# Substitutions in a minibinder against a DUF2795 domain-containing protein

The target is a DUF2795 domain-containing protein from an Armatimonadota bacterium.

Target sequence: MAAYVGTRTTAQLAAYLEDIIFPCSRKELLRCAEDNEAPDAILDAIEDLPERRYSNLADILTSLARLTGVAGHAR

Starting binder sequence: SQEEREQIIEFLQILYEMAKNADEEELKDAVQILKIFLRNQREMFSEEVYEMLRSELEELSHSTDGDYVRERLLRIIKFMIDIIESAQ

Backbone model:
């Protein structure tokens, strides 16, 4: 159940960040997602990301997948 | 750059592992993630390869056969990884 929610959150986040310009900061990610009317769950996920510069979409999605994978169900 | 390629390969490997164990709803999510990723990273592929991948992913997004979708998606991801590794 948690892994499914994480996958859906990842897919939704990718869609809300399609317009982002790289390199970008976490603040720029939040602004992009807000401008695309992302729901609070997506904005919360972005706020949980490390505060650093992100160089491409894969960089963001990998970081998100690591955060949502903390439950250890991938064994 | 080399570092960007390594980040992309890592992402694709994570997506590959997710797809192996995904249920039908998670498979639909994985297809959408890869469609968005491909569009965002179109510069890494020749126009011909990009259009082939885009067309295959579009077909998968309309399929209701989960086993077919999983098998094809895994092959597409591995193909993308091979291309990116070979470009070095």
């Amino acid at each position: 159940m948690a892994a499914y929610v994480g996958t859906r959150t990842t897919a939704q986040l990718a869609a809300y960040l399609e317009d982002i310009i790289f390199p970008c900061s976490r603040k720029e990610l939040l602004r992009c997602a807000e401008d695309n009317e992302a729901p609070d769950a997506i904005l919360d996920a972005i706020e949980d990301l490390p505060e650093r510069r992100y160089s491409n979409l894969a960089d963001i999605l990998t970081s998100l997948a690591r955060l949502t994978g903390v439950a250890g169900h991938a064994r | 750059s080399q570092e960007e390629r390594e980040q992309i390969i890592e992402f694709l490997q994570i997506l590959y592992e997710m797809a192996k164990n995904a249920d039908e709803e998670e498979l639909k999510d994985a297809v959408q993630i890869l469609k968005i990723f491909l569009r965002n990273q179109r510069e890494m592929f020749s126009e011909e390869v990009y259009e082939m991948l885009r067309s295959e992913l579009e077909e998968l997004s309309h399929s209701t056969d989960g086993d077919y979708v999983r098998e094809r998606l895994l092959r597409i991801i591995k193909f993308m990884i091979d291309i990116i590794e070979s470009a070095q």

Every structure and outcome here is a computed prediction, with no binding measurements behind it.

## Round 1: M18L/E25K/R39D

With M18L/E25K/R39D, predicted binding is weaker than for the starting binder. Neither sequence settles into a reliable position on the target, so contacts cannot explain the difference. The starting binder remains the parent sequence.

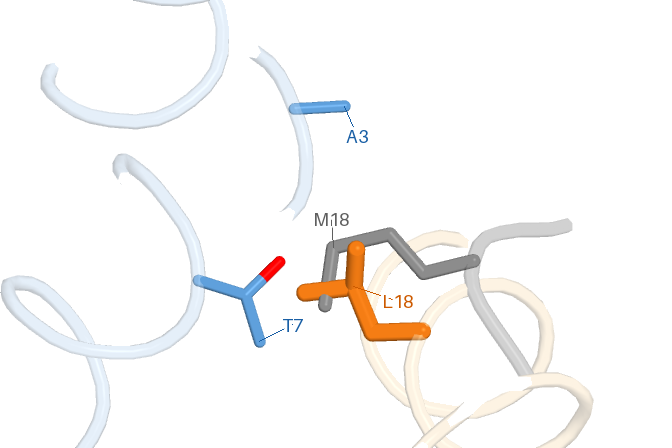
M18L near target Ala3 and Thr7, with the old side chain gray, the new one orange and target residues blue. These views use one predicted model apiece and draw its polar contacts as dashes; only those that persist from model to model count as bonds in the text.

## Round 2: Q7I/R39K/E43Q/I84M

Q7I/R39K/E43Q/I84M is predicted to bind more tightly. A defined interface appears: Ile7 on the binder's first helix packs against target Ala58 and Asp59, while Lys39 on its second helix forms a salt bridge with target Glu18. Gln43 and Met84 make no lasting contact, so the nonpolar packing and charge pair are the likelier contributors. This variant becomes the parent sequence.

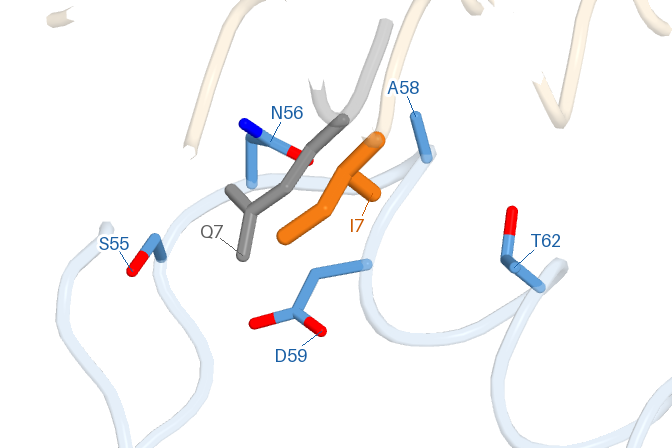
Q7I beside target Asn56, Ala58 and Asp59.

## Round 3: F11L/I14Y/N40H

F11L/I14Y/N40H leaves predicted binding essentially unchanged. Binder Leu11 covers target Ala58 and Leu61 as phenylalanine did, and Tyr14, like isoleucine, only grazes the target. His40 keeps asparagine's contact with target Leu57, adding packing on Ile20 and Phe22 and a hydrogen bond to the Glu18 backbone. The extra contacts bring no net gain, and the parent sequence stays.

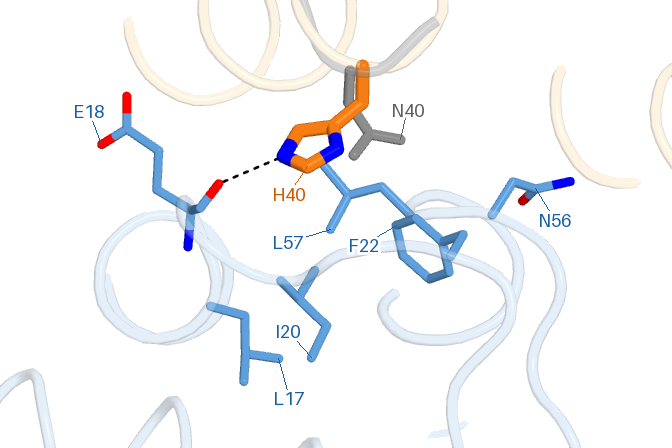
N40H among target Glu18, Ile20, Phe22 and Leu57.

## Round 4: R5I/Q32I/N40Q

The predicted effect of R5I/Q32I/N40Q is positive. On the binder's second helix, Ile32 packs against target Ala11, where glutamine had no stable contact. Gln40 trades packing on target Leu57 for a hydrogen bond to the Glu18 backbone, and binder Asp29 gains one to target Thr7. Ile5 stays out of the interface. Covering a small nonpolar alanine plausibly helps, though no substitution is tested alone. All three carry forward.

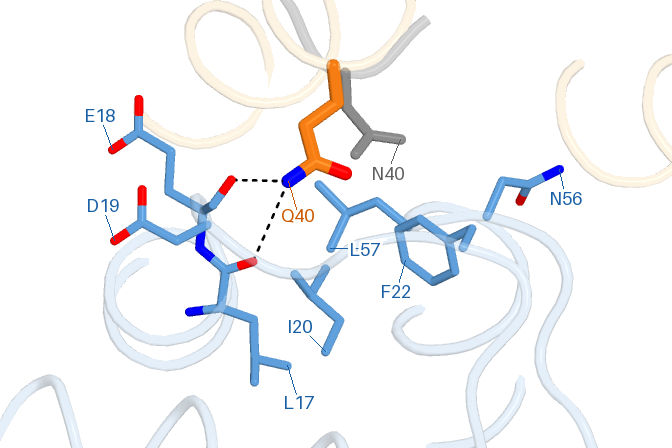
N40Q near target Leu17, Glu18 and Leu57.

## Round 5: E4Y/E10L/E26S

Predicted binding is much weaker with E4Y/E10L/E26S, and no reliable binding arrangement remains. In the parent sequence, Glu4 rests on target Ser55, Glu26 on Thr7, and Glu10 on Thr62 while pairing with Arg66. Leucine cannot form that salt bridge, which may be part of the cost. The variant is dropped.

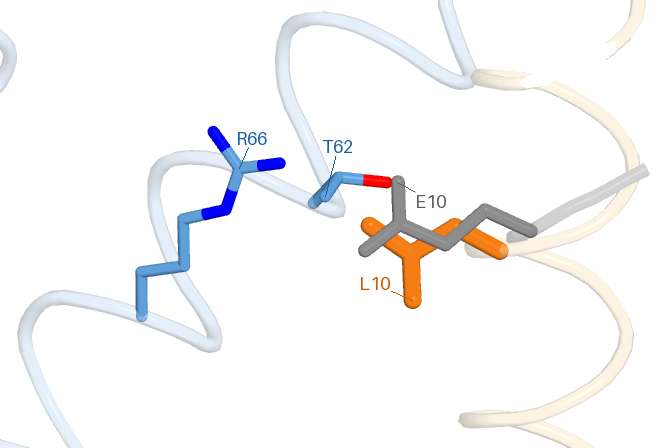
E10L beside target Thr62 and Arg66.

## Round 6: Q41E

Q41E alone makes predicted binding stronger. Binder Glu41 only brushes target Asn56 and Leu57, as glutamine did, and binder Ile36 loses its packing on target Glu18. These contacts do not explain the gain, although the added negative charge might act at longer range. Glu41 joins the parent sequence.

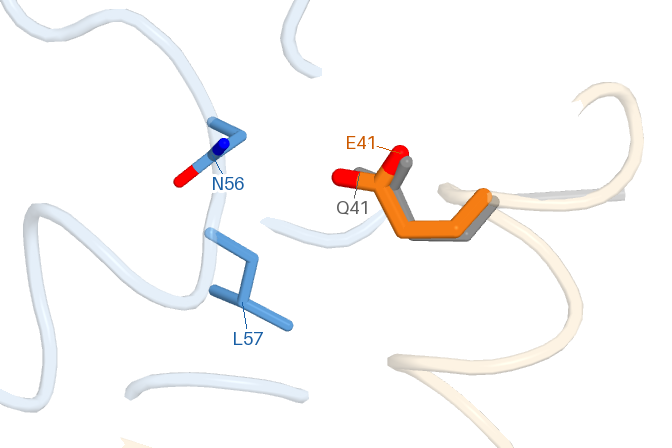
Q41E next to target Asn56 and Leu57.

## Round 7: I7L/I8L/E10S

The I7L/I8L/E10S variant is predicted to bind more weakly. Binder Leu7 keeps target Asp59 but loses Ala58, and the short Ser10 reaches neither Thr62 nor Arg66. Binder Asp29 also loses its hydrogen bond to target Thr7. Closer packing of Leu8 on target Asn56, and of Ile36 on target Glu18, apparently cannot compensate. The parent sequence is kept.

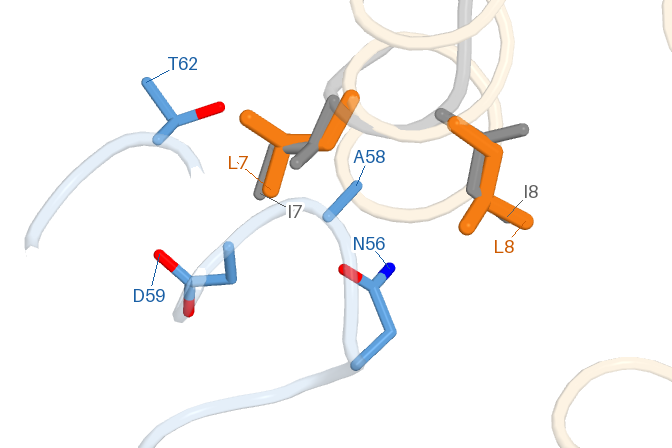
I7L and I8L near target Asn56, Ala58 and Asp59.

## Round 8: E4M/I7Y/F37Y

E4M/I7Y/F37Y has a strongly negative predicted effect, leaving the binder without a dependable placement. Tyrosine may be too bulky where binder Ile7 meets target Ala58 and Asp59. However, the variant also replaces Glu4, which lay against target Ser55, and adds a hydroxyl to Phe37 at the edge of target Leu57, so the cause is uncertain. None is retained.

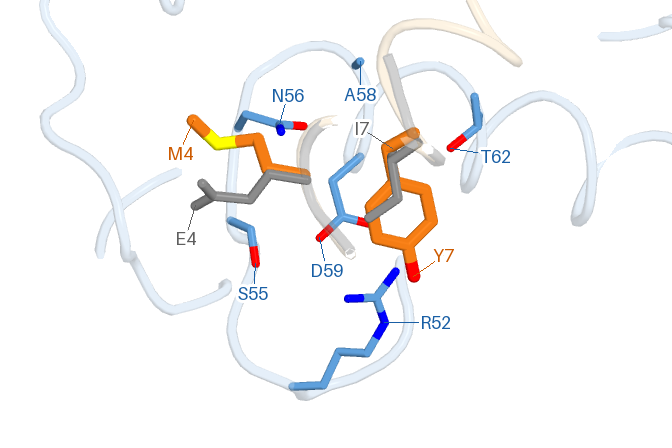
I7Y and E4M near target Ser55, Ala58 and Asp59, with the variant laid onto the parent sequence's pose.

## Round 9: I7M/E10D/I36Q

For I7M/E10D/I36Q, predicted binding is far weaker. Binder Met7, like leucine, misses target Ala58. Asp10 keeps the negative charge but loses target Thr62 and Arg66, suggesting that reach matters too. Polar Gln36 touches target Ala14 and Glu18, whereas isoleucine covered Ala14 and Ala15. Elsewhere, binder Ile14 picks up target Met1 and binder Glu26 leaves target Thr7. The parent sequence stands.

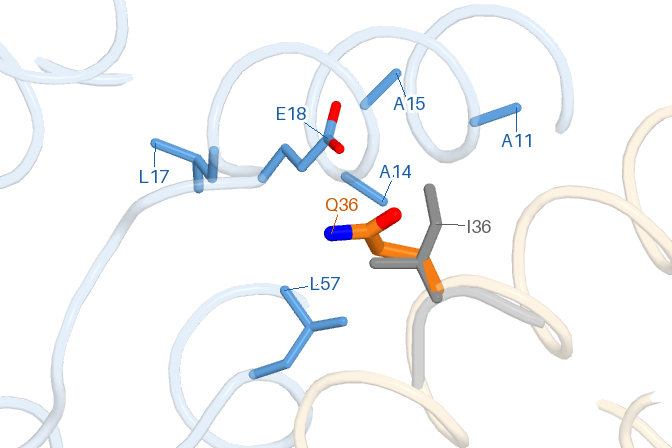
I36Q facing target Ala14, Ala15 and Glu18.

## Round 10: E4K/F11N/E25V/I36V

E4K/F11N/E25V/I36V is predicted to bind much more weakly, with no well-defined complex. Binder Asn11 puts a small polar group where phenylalanine covered target Ala58 and Leu61, and Val36 offers less surface to target Ala14 and Ala15. Either could hurt, as could the charge reversal beside target Ser55. The replaced Glu25 had no persistent contact. The variant is set aside.

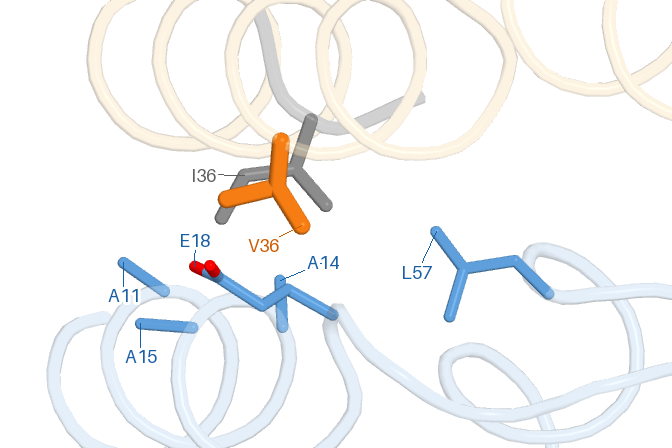
I36V near target Ala11, Ala14 and Ala15.

## Round 11: E10Q/M18F/E25Q/F37L

The predicted effect of E10Q/M18F/E25Q/F37L is negative. Binder Phe18 adds target Val70 to methionine's contact with Thr7, Leu37 packs on target Leu57 and Ala58, and Gln25 skims target Arg8. Neutral Gln10, however, loses target Thr62 and the salt bridge to Arg66, while binder Glu26 and Asp29 let go of target Thr7. These losses seem to outweigh the new packing, and the parent sequence is unchanged.

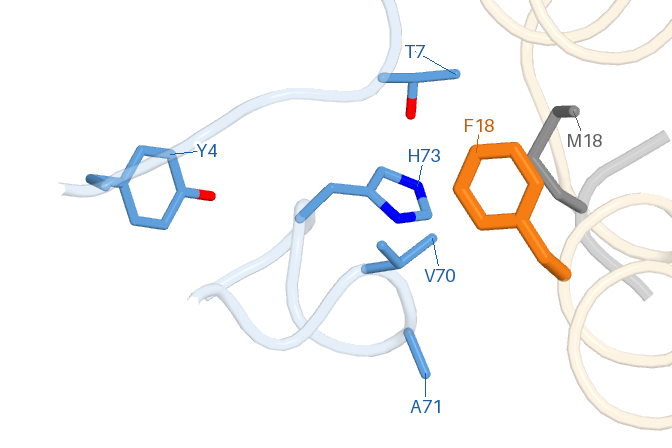
M18F near target Thr7 and Val70.

## Round 12: E4Q/F11M/E26L/Q40R

With E4Q/F11M/E26L/Q40R, predicted binding is far weaker and the model finds no convincing interface. The replaced binder residues all touched the target: Glu4 at Ser55, Phe11 at Ala58 and Leu61, Glu26 at Thr7, and Gln40 at the Glu18 backbone. Their separate costs cannot be told apart, and none of the substitutions carries forward.

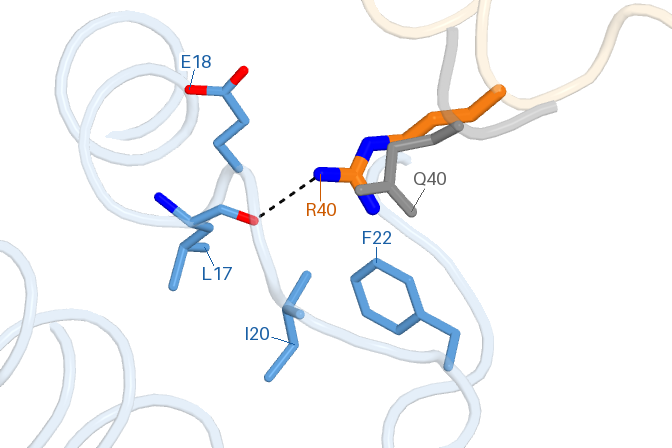
Q40R near target Leu17, Glu18 and Phe22.

## Round 13: R72G

R72G has a roughly neutral predicted effect. This position on the binder's fourth helix makes no sustained target contact with either residue, which fits the result. The parent sequence keeps Arg72.

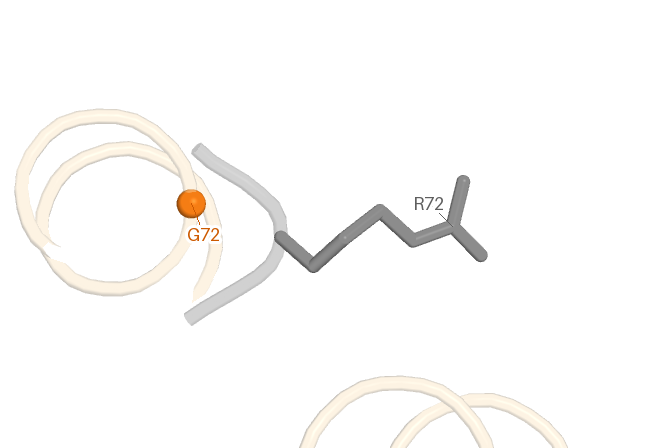
R72G, with no target residue close enough to be drawn.

## Round 14: I14M

With I14M, the binder is predicted to bind more tightly. Its Ile14 only just reached target Thr62, whereas methionine packs against both Thr62 and Met1. The longer, flexible side chain probably closes a gap beside the first helix. Met14 enters the parent sequence.

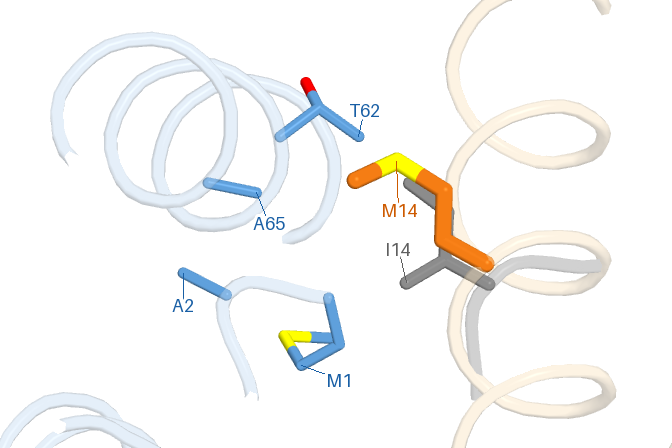
I14M near target Met1, Thr62 and Ala65.

## Round 15: M18I/A30V/F79T

Predicted binding is stronger with M18I/A30V/F79T, though the contacts do not show why. Binder Ile18 lightly touches target Thr7 and Val70, where methionine packed on Met1 and Thr7, and binder Asp29 loses its packing on target Ala11. Val30 and Thr79 have no steady target partners, so any effect may come through the binder's own fold. All three are kept.

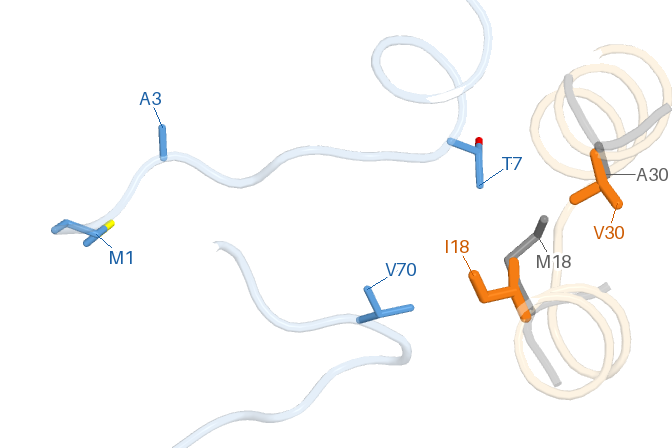
M18I and A30V, with target Met1, Ala3, Thr7 and Val70.

## Round 16: E41R

The predicted effect of E41R is strongly negative. Binder Arg41 hydrogen-bonds to the target's Ser55 backbone, where glutamate only grazed Asn56, and binder Ile8, Phe11 and Met14 gain some packing. But binder Glu4 loses its backbone hydrogen bond to target Asn56, Glu10 its salt bridge to Arg66, and Phe11 its contact with Thr62. The long, positive side chain appears to shift the first helix. Glu41 stays.

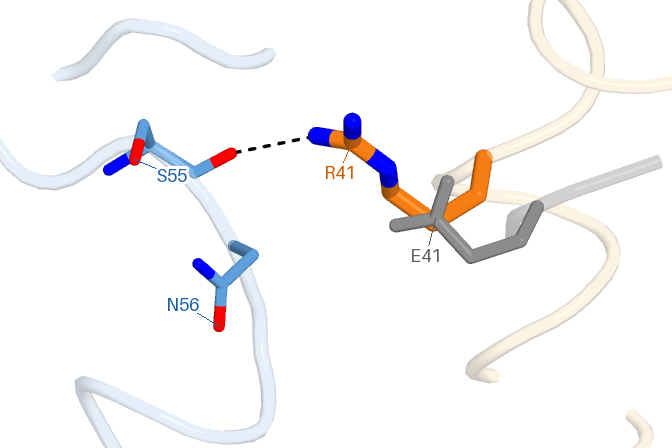
E41R beside target Ser55 and Asn56.

## The final design

The best design comes from round 15. It has a confidently modelled interface and is predicted to bind far more tightly than the starting binder.

Final binder sequence: SQEEIEIIIEFLQMLYEIAKNADEEELKDVVIILKIFLKQERQMFSEEVYEMLRSELEELSHSTDGDYVRERLLRIIKTMIDIMESAQ

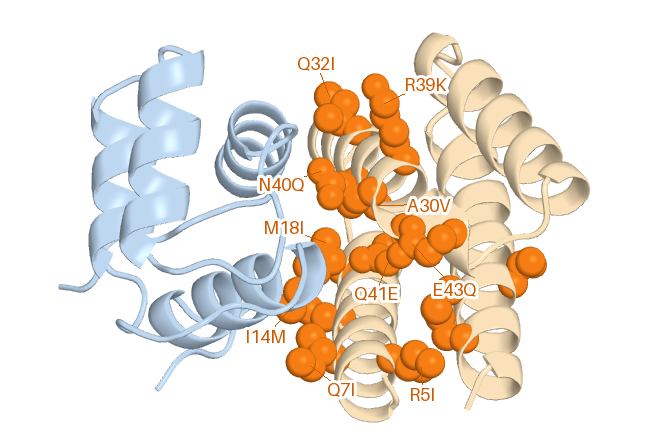
The final complex, with the target pale blue, the binder pale orange and side chains that differ from the start as orange spheres.

## What this target wants from a binder

The predictions favor nonpolar side chains along two binder helices. On the first, Ile7 and Phe11 cover the target around Ala58 and Leu61, and Met14 reaches Thr62 and Ala65. On the second, Ile32, Ile33 and Ile36 cover target Thr10, Ala11, Ala14 and Ala15.

Around this core, the models favor matching polar groups. Binder Glu10 pairs with target Arg66, Glu25 and Asp29 with Arg8, and Lys39 with Glu18. Binder Glu26 and Asp29 also meet target Thr7, Gln40 bonds to the target's Glu18 backbone, and Glu4 sits against target Ser55 and Asn56.

Single substitutions give the clearest guidance, favoring methionine over isoleucine at binder position 14, and glutamate over glutamine or especially arginine at 41. The predictions also argue against replacing binder Glu4, Ile7 or Glu10, or putting small or polar residues at 11 and 36, although those substitutions were only tried in combinations.